Designing a minibinder for a DUF960 domain-containing protein

The target is a DUF960 domain-containing protein from Bacillota.

Target sequence: MFDKENRYITRGINEKIDLQLQILLWSLVDNLKIEKDYLQVFKLSRAGDVINIEHTQEVPEYKSFIKINAKDLEFNEDIKIYVIDSGVYSTMLLPEEY

Starting binder sequence: QYLYFLATDDDGNYLVIIIDAETLDAVIAVTSSESDFEMRVEFDGYTFIFKKENGEFKLISAKK

A model of the two together, with the target as the first chain:
């Protein structure tokens, strides 16, 4: 699931999420230590120089919170992001692009 | 070549995330104490050493 060689992003992700942050989210999926659900959900919010990242999946249930120092990253709004494995490829997208 | 993210979780752990920007291989290293002031991370044949200065971890060296 979530093969590194078959990963795609939507136009909405490309426009709203800096490349460094995209790479971070993919790495959080890759480093998940339990069985991966096909749907990975990220909720990002900014508080000053810190970005809060909530990472969840439904089955098996997982929820984590991390805070990153992101002074140099452009990020101006709270945003929900899906990462979905479709079998032969996976996609990072906004919920409205689903 | 490498991206670094310095993070904390809700349990008060410090995380260092190192990503090879070419291969997208990554490691997440975790330490569980605010009294820890050095993190050593083995990744991609390198030893990365981070040191806590003024409440922030900073990369000190990356050596094979």
């Amino acid at each position: 699931m979530f093969d590194k060689e078959n990963r795609y992003i939507t136009r909405g992700i490309n426009e709203k999420i800096d490349l460094q942050l995209q790479i971070l989210l993919w790495s959080l999926v890759d480093n998940l230590k339990i069985e991966k659900d096909y749907l990975q959900v990220f909720k990002l919010s900014r508080a000053g120089d810190v970005i809060n990242i909530e990472h969840t999946q439904e089955v098996p249930e997982y929820k984590s919170f991390i805070k990153i120092n992101a002074k140099d990253l452009e990020f101006n709004e709270d945003i929900k992001i899906y990462v979905i494995d479709s079998g032969v490829y996976s996609t990072m997208l906004l919920p409205e692009e689903y | 070549q490498y991206l670094y993210f310095l993070a904390t979780d809700d349990d008060g752990n410090y995380l260092v995330i190192i990503i090879d920007a070419e291969t997208l291989d990554a490691v997440i290293a975790v330490t569980s104490s605010e009294s820890d002031f050095e993190m050593r991370v083995e990744f991609d044949g390198y030893t990365f050493i981070f040191k806590k200065e003024n409440g922030e971890f900073k990369l000190i060296s990356a050596k094979k």

All structures and binding outcomes described here are computed predictions, not measurements.

Trial 1 makes the change Asp9Asn in the starting binder, our first working design. Asp9, on the binder's first strand, only grazes the target's Phe65 and Ile66. What happens when its charge is removed?

Prediction: The modelled interaction stays about the same, and the change is not kept. Asn9 grazes the same two residues, while binder Ala7 loses its contact with target Ile68 and binder Asp10 its salt bridge to target Lys67. The charge at position 9 seems to matter little.

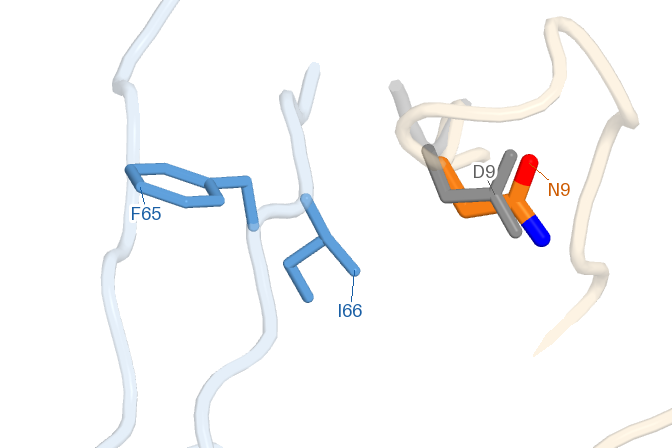
Asp9Asn beside target Phe65 and Ile66, with the old side chain in gray, the new one in orange and target residues in blue. The close-ups each come from a single predicted structure, whose polar contacts are dashed; the text counts only contacts that most of the models share.

Trial 2 tries Asp9Tyr. How does a large aromatic ring fare where aspartate lightly touches the target's Phe65 and Ile66?

Prediction: The binder is far less likely to bind, by the model, and cannot be placed reliably on the target. Since the similarly sized asparagine is tolerated, bulk is the probable trouble. Asp9 stays.

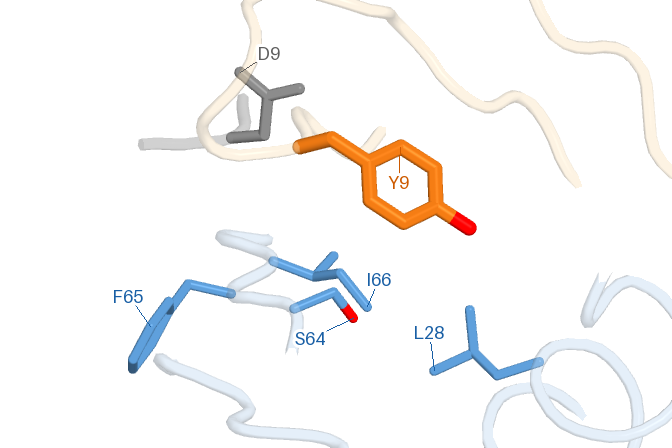
Asp9Tyr with target Leu28, Ser64, Phe65 and Ile66.

Trial 3 turns to the binder's second strand with Ile19Met. Ile19 rests against the target's helical residues Ile23 and Ser27. Does it matter whether this hydrophobic side chain is branched?

Prediction: There is little difference in the modelled interaction, so Ile19 remains. Met19 holds both contacts and also reaches target Leu24. Either nonpolar shape appears to serve, and an extra contact need not bring a gain.

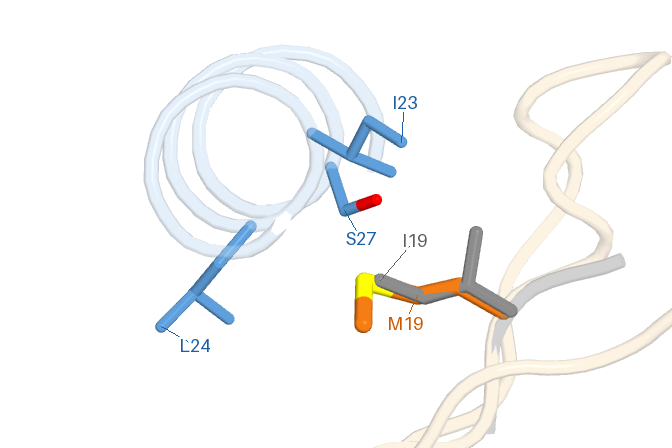
Ile19Met with target Ile23, Leu24 and Ser27.

Trial 4 is Val27His, on the binder's third strand. Val27 just brushes the target's Asn31. What does a larger, polar ring do here?

Prediction: The modelled interaction gets weaker, and the change is dropped. His27 has no consistent contact with the target, though a hydrogen bond appears elsewhere, between binder Glu56 and target Asn69. The contacts do not explain the loss well; valine's preference for strands may play a part.

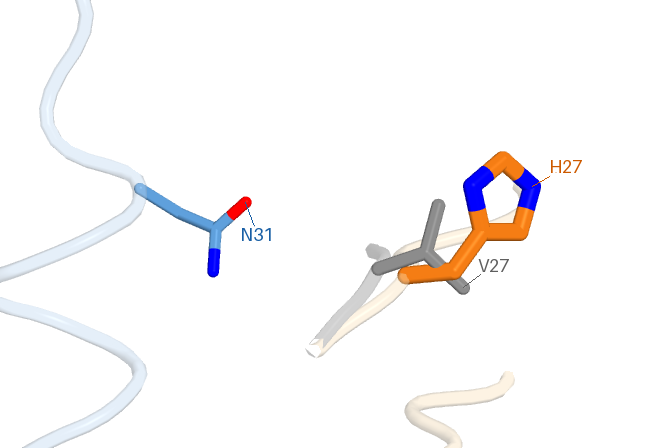
Val27His near target Asn31.

Trial 5 brings Phe5Gln to the first strand. The binder's Phe5 lies against Gln20 and Leu24 of the target's helix and Ile68 of its strand. Can a polar amide take the ring's place?

Prediction: By the model, this variant is much less likely to bind, and no dependable bound arrangement emerges. Glutamine probably cannot replace the broad nonpolar surface that spans helix and strand. The working design keeps Phe5.

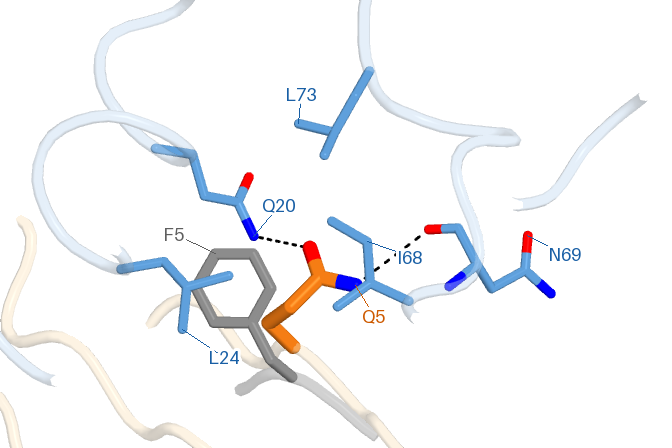
Phe5Gln among target Gln20, Leu24, Ile68, Asn69 and Leu73.

Trial 6 makes the change Leu24Met. The binder's Leu24, on its third strand, sits against the target's Lys4 and Ile23. What follows from a longer, unbranched side chain?

Prediction: The modelled interaction gets stronger, and Met24 enters the working design. It retains both contacts, adds one with target Trp26 and makes a backbone hydrogen bond with target Lys4. Greater reach and flexibility may let it settle more easily here.

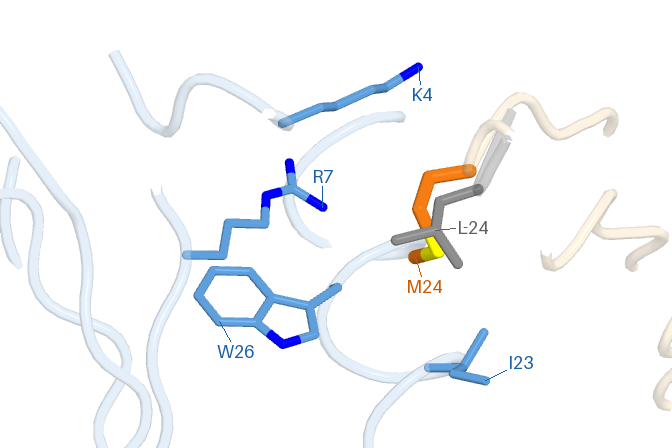
Leu24Met with target Lys4, Arg7, Ile23 and Trp26.

Trial 7 tests Ile19Lys. In the working design, the binder's Ile19 now touches target Ile23, Leu24 and Ser27. How does this patch respond to a long side chain with a charged tip?

Prediction: Binding becomes far less likely, by the model, which finds no convincing placement. Methionine is also long and flexible yet was tolerated, so the likely cost is burying a charge against a mostly nonpolar helix face. Ile19 is retained.

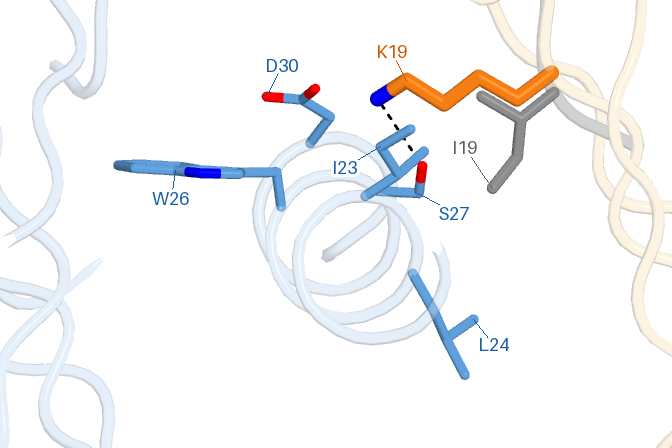
Ile19Lys with target Ile23, Leu24, Trp26, Ser27 and Asp30.

Trial 8 is Ala7Thr. The binder's Ala7 sets its methyl group against the target's Ile68, in the middle of the first strand. What does a slightly larger residue, one common in strands, do there?

Prediction: The modelled interaction gets much weaker, with no trustworthy complex, and the change is discarded. Binder Leu6 and Thr8, on either side, make backbone hydrogen bonds to target Asn69 and Lys67 in the starting design. This close strand pairing may leave no room for a branched side chain.

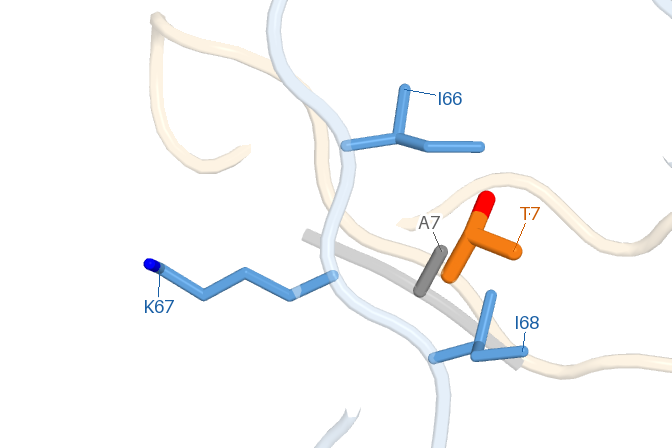
Ala7Thr beside target Ile66, Lys67 and Ile68.

Trial 9 moves into a binder loop with Asp10Ser. Asp10 leans on the target's Phe65. What if it becomes smaller and neutral?

Prediction: The binder is about as likely to bind as before, by the model, and Asp10 is left in place. Ser10 only skims target Phe65, which suggests that neither close packing nor a negative charge is essential here.

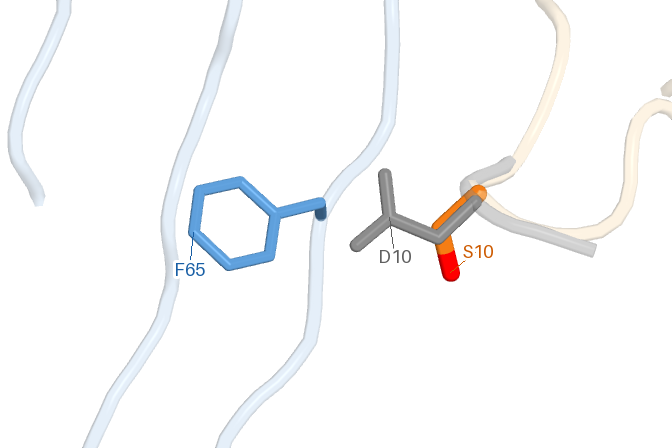
Asp10Ser next to target Phe65.

Trial 10 tries Ala7Trp. What happens when the binder's methyl group against target Ile68 gives way to a broad, largely hydrophobic ring system?

Prediction: The variant is much less likely to bind, by the model, and its position on the target is uncertain. Together with the threonine result, this points to a lack of space, however well tryptophan's chemistry might suit isoleucine. Ala7 stays.

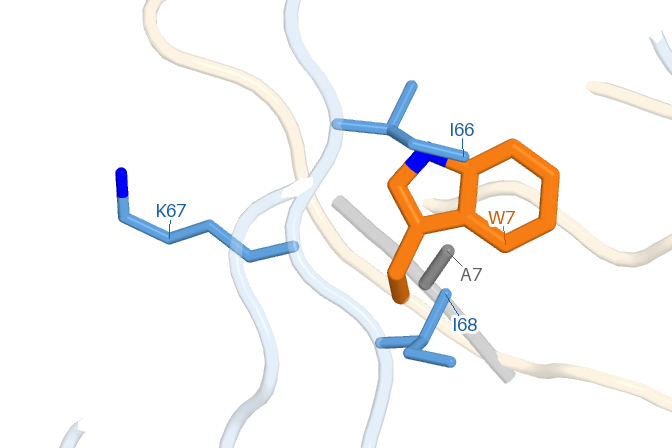
Ala7Trp with target Ile66, Lys67 and Ile68, the variant laid onto the earlier design's pose.

Trial 11 introduces Thr23Glu in a binder loop. Thr23 makes only glancing contact with the target's Lys4. What comes of placing a negative charge near that lysine?

Prediction: The modelled interaction weakens, so Thr23 remains. Glu23 forms no lasting contact with the target. Binder Leu3, Ile19 and Met24 lose their contacts with target Ile23, Ser27 and Lys4 respectively, while binder Phe5 gains target Leu73 and Met24 gains target Leu19. The binder seems to shift into a less favorable position.

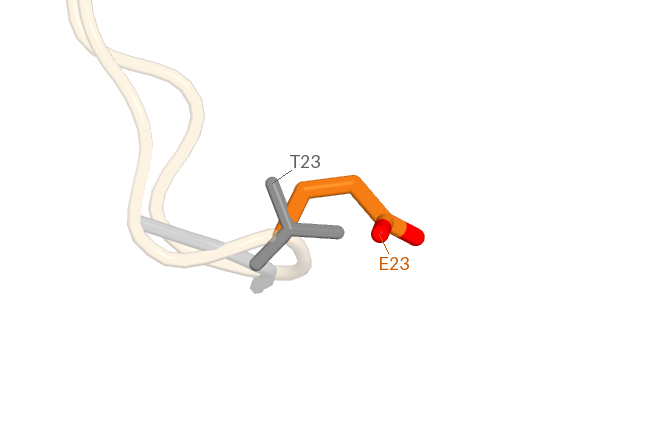
Thr23Glu, with the old binder laid onto the new pose and no target residue close enough to be drawn.

Trial 12 is Asp10Glu. The binder's Asp10 rests on target Phe65. Does it make a difference if the same charge sits one carbon farther out?

Prediction: The modelled interaction is essentially unchanged, and the working design stays as it is. Glu10 lies against target Phe65 just as aspartate does. This loop position probably has room for side chains of different lengths.

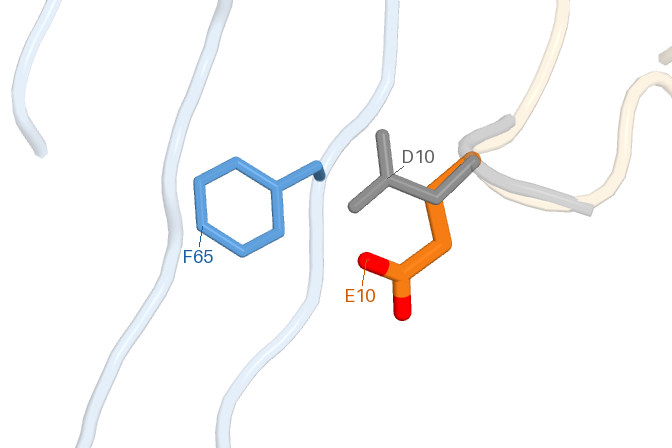
Asp10Glu next to target Phe65.

Trial 13 makes the change Met24Arg. The binder's Met24 contacts target Lys4, Ile23 and Trp26 and has a backbone hydrogen bond with Lys4. How does arginine compare?

Prediction: By the model, binding is about equally likely, and Met24 is kept. Arg24 retains only the contact with target Ile23, so methionine's other contacts cannot by themselves explain its advantage over leucine. What methionine and arginine share is a long, flexible stem, which may be what suits this spot.

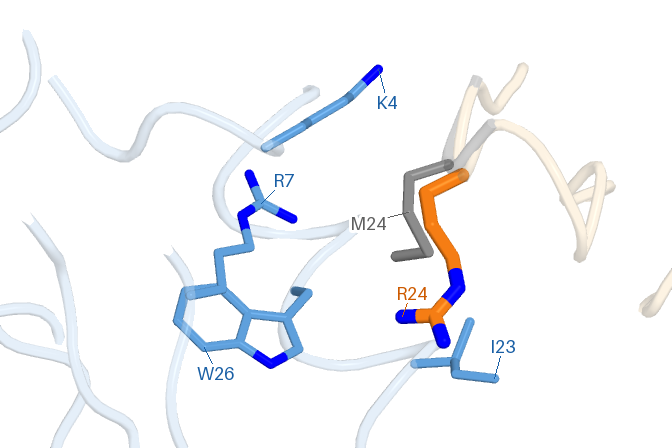
Met24Arg with target Lys4, Arg7, Ile23 and Trp26.

Trial 14 tests Ala7Lys. What does a slender, flexible, charged side chain do where the binder's alanine meets target Ile68?

Prediction: A much weaker modelled interaction results, without a credible bound structure, and the change is set aside. Branched, aromatic and flexible replacements have now all fared badly. Each is larger than alanine, making crowding the simplest explanation, though a buried charge could add to the cost.

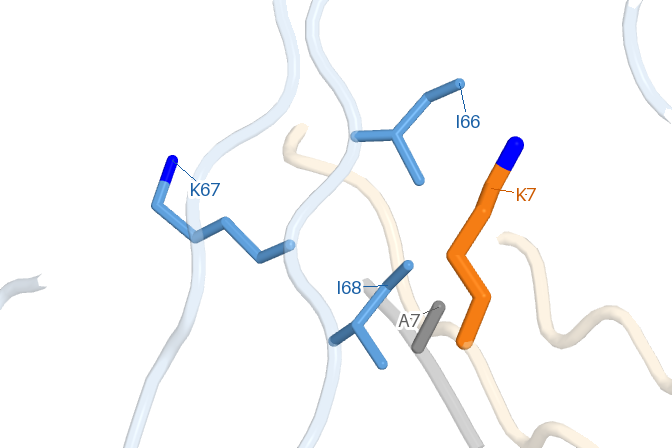
Ala7Lys beside target Ile66, Lys67 and Ile68.

Trial 15 is Phe5Tyr. The binder's Phe5 fits against target Gln20, Leu24 and Ile68. What is the effect of keeping the ring and adding a hydroxyl?

Prediction: The binder becomes less likely to bind, by the model, so Phe5 stays. Tyr5 keeps target Ile68 but leaves Gln20 and Leu24, instead touching target Ala70 and Leu73 and hydrogen bonding to Asp72. Binder Asp10 also gains a backbone hydrogen bond with target Phe65. These additions apparently do not make up for losing the helix contacts. As with glutamine, polarity seems ill suited here.

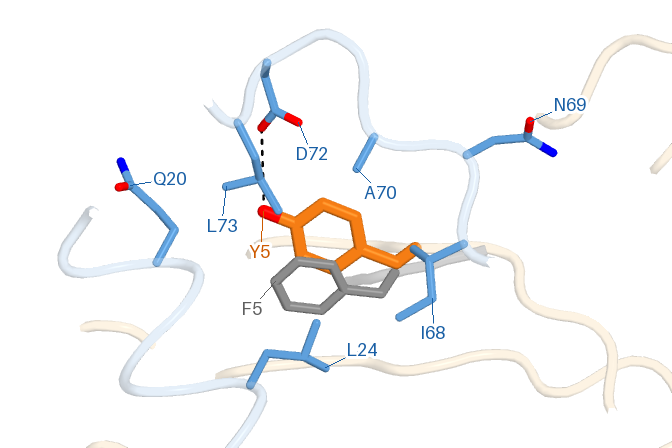
Phe5Tyr among target Gln20, Leu24, Ile68, Asn69, Ala70, Asp72 and Leu73.

Trial 16 tries Asp10Pro. How does the binder's loop respond when the aspartate lying against target Phe65 becomes a proline, which restricts the backbone?

Prediction: The modelled interaction holds roughly steady, and the change is not adopted. Pro10 also rests on target Phe65. With serine, glutamate and proline all tolerated, this position appears to ask little of its side chain.

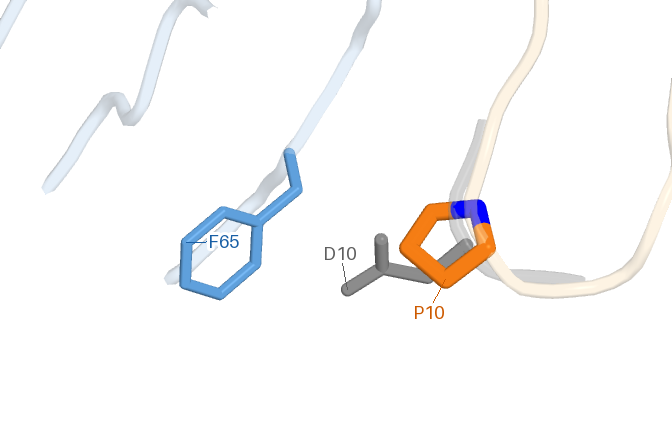
Asp10Pro next to target Phe65.

Trial 17 brings Ala26Ser to the binder's third strand. Ala26 is in faint contact with the target's Ser27 and Asn31. What does an added hydroxyl do here?

Prediction: The binder is more likely to bind, by the model, and Ser26 joins Met24 in the working design. It forms a hydrogen bond with target Asn31, although the salt bridge between binder Asp25 and target Lys4 disappears. A small polar group probably suits this polar part of the helix, finding a partner with little added bulk.

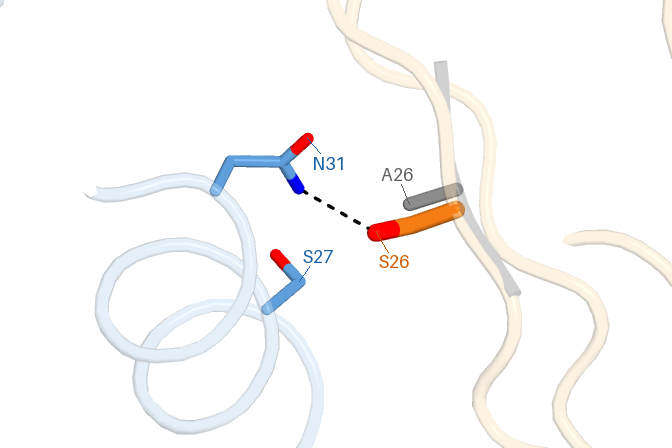
Ala26Ser with target Ser27 and Asn31.

Trial 18 is Leu15Lys, on the binder's second strand. Leu15 scarcely touches the target's Ile66. What happens when it takes on a charge?

Prediction: The modelled interaction gets far weaker, and Leu15 is retained. Lys15 touches target Ile66 just as lightly, but binder Ala7 loses its contact with target Ile68. That loss also occurred harmlessly with Asp9Asn, so the contacts hardly account for the drop. Leucine may help maintain a nonpolar environment beside the paired strands.

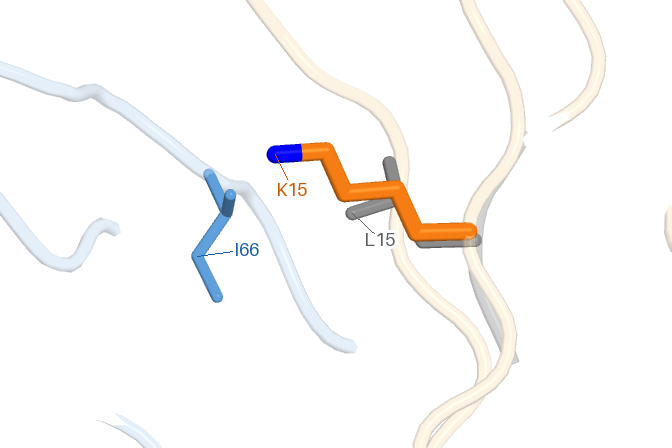
Leu15Lys near target Ile66.

Trial 19 makes the change Asp25Tyr on the binder's third strand. Asp25 now only brushes the target's Lys4. How does an aromatic ring compare with the acid?

Prediction: Binding is less likely, by the model, and the change is not kept. Tyr25 does lie against target Lys4, so closer contact is not enough. Aspartate may offer a useful attraction to the lysine even without a steady salt bridge.

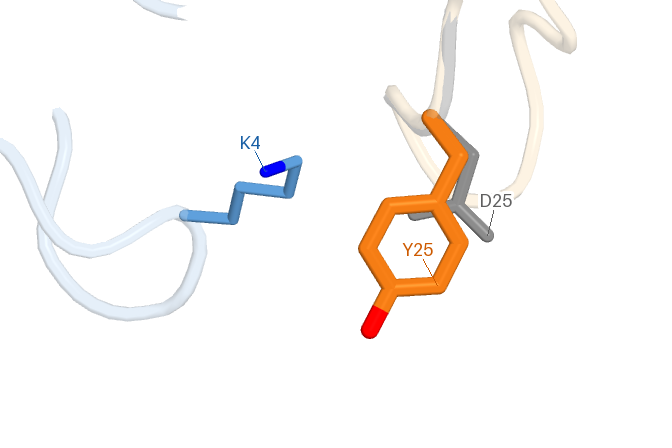
Asp25Tyr next to target Lys4.

The best design overall carries Leu24Met/Ala26Ser. It is far more likely to bind than the starting binder, by the model, and its interface is predicted with confidence.

Final binder sequence: QYLYFLATDDDGNYLVIIIDAETMDSVIAVTSSESDFEMRVEFDGYTFIFKKENGEFKLISAKK

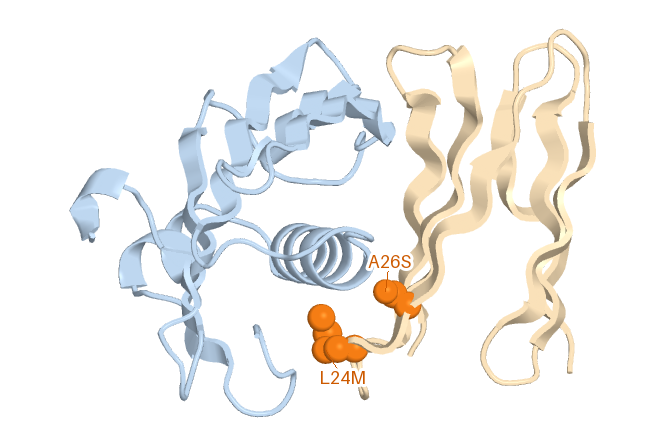
The final complex, with the target in pale blue, the binder in pale orange and the side chains that differ from the start as orange spheres.

For this target, the predictions favor a binder that pairs with one strand and covers the neighboring helix. The backbones of binder Leu6 and Thr8 hydrogen bond to target Asn69 and Lys67. Between them, position 7 needs a very small side chain against target Ile68, and phenylalanine is preferred at position 5, spanning target Gln20, Leu24 and Ile68. Binder Leu3, Ile17 and Ile19 supply further nonpolar cover for the helix, with methionine also acceptable at 19.

Toward the edge, the predictions favor a long, flexible side chain at binder position 24, against target Ile23, and serine at 26 to hydrogen bond with target Asn31, which binder Ile28 also touches. Binder position 10 is permissive, even though its aspartate forms a salt bridge with target Lys67 in the final design.

The changes to avoid in the binder, by the model, are added bulk at 7 or 9, polar groups at 5, and lysine at 15 or 19. Thr23, Asp25 and Val27 are each preferred to the one larger replacement tried, so a residue that hardly touches the target is not necessarily free to change.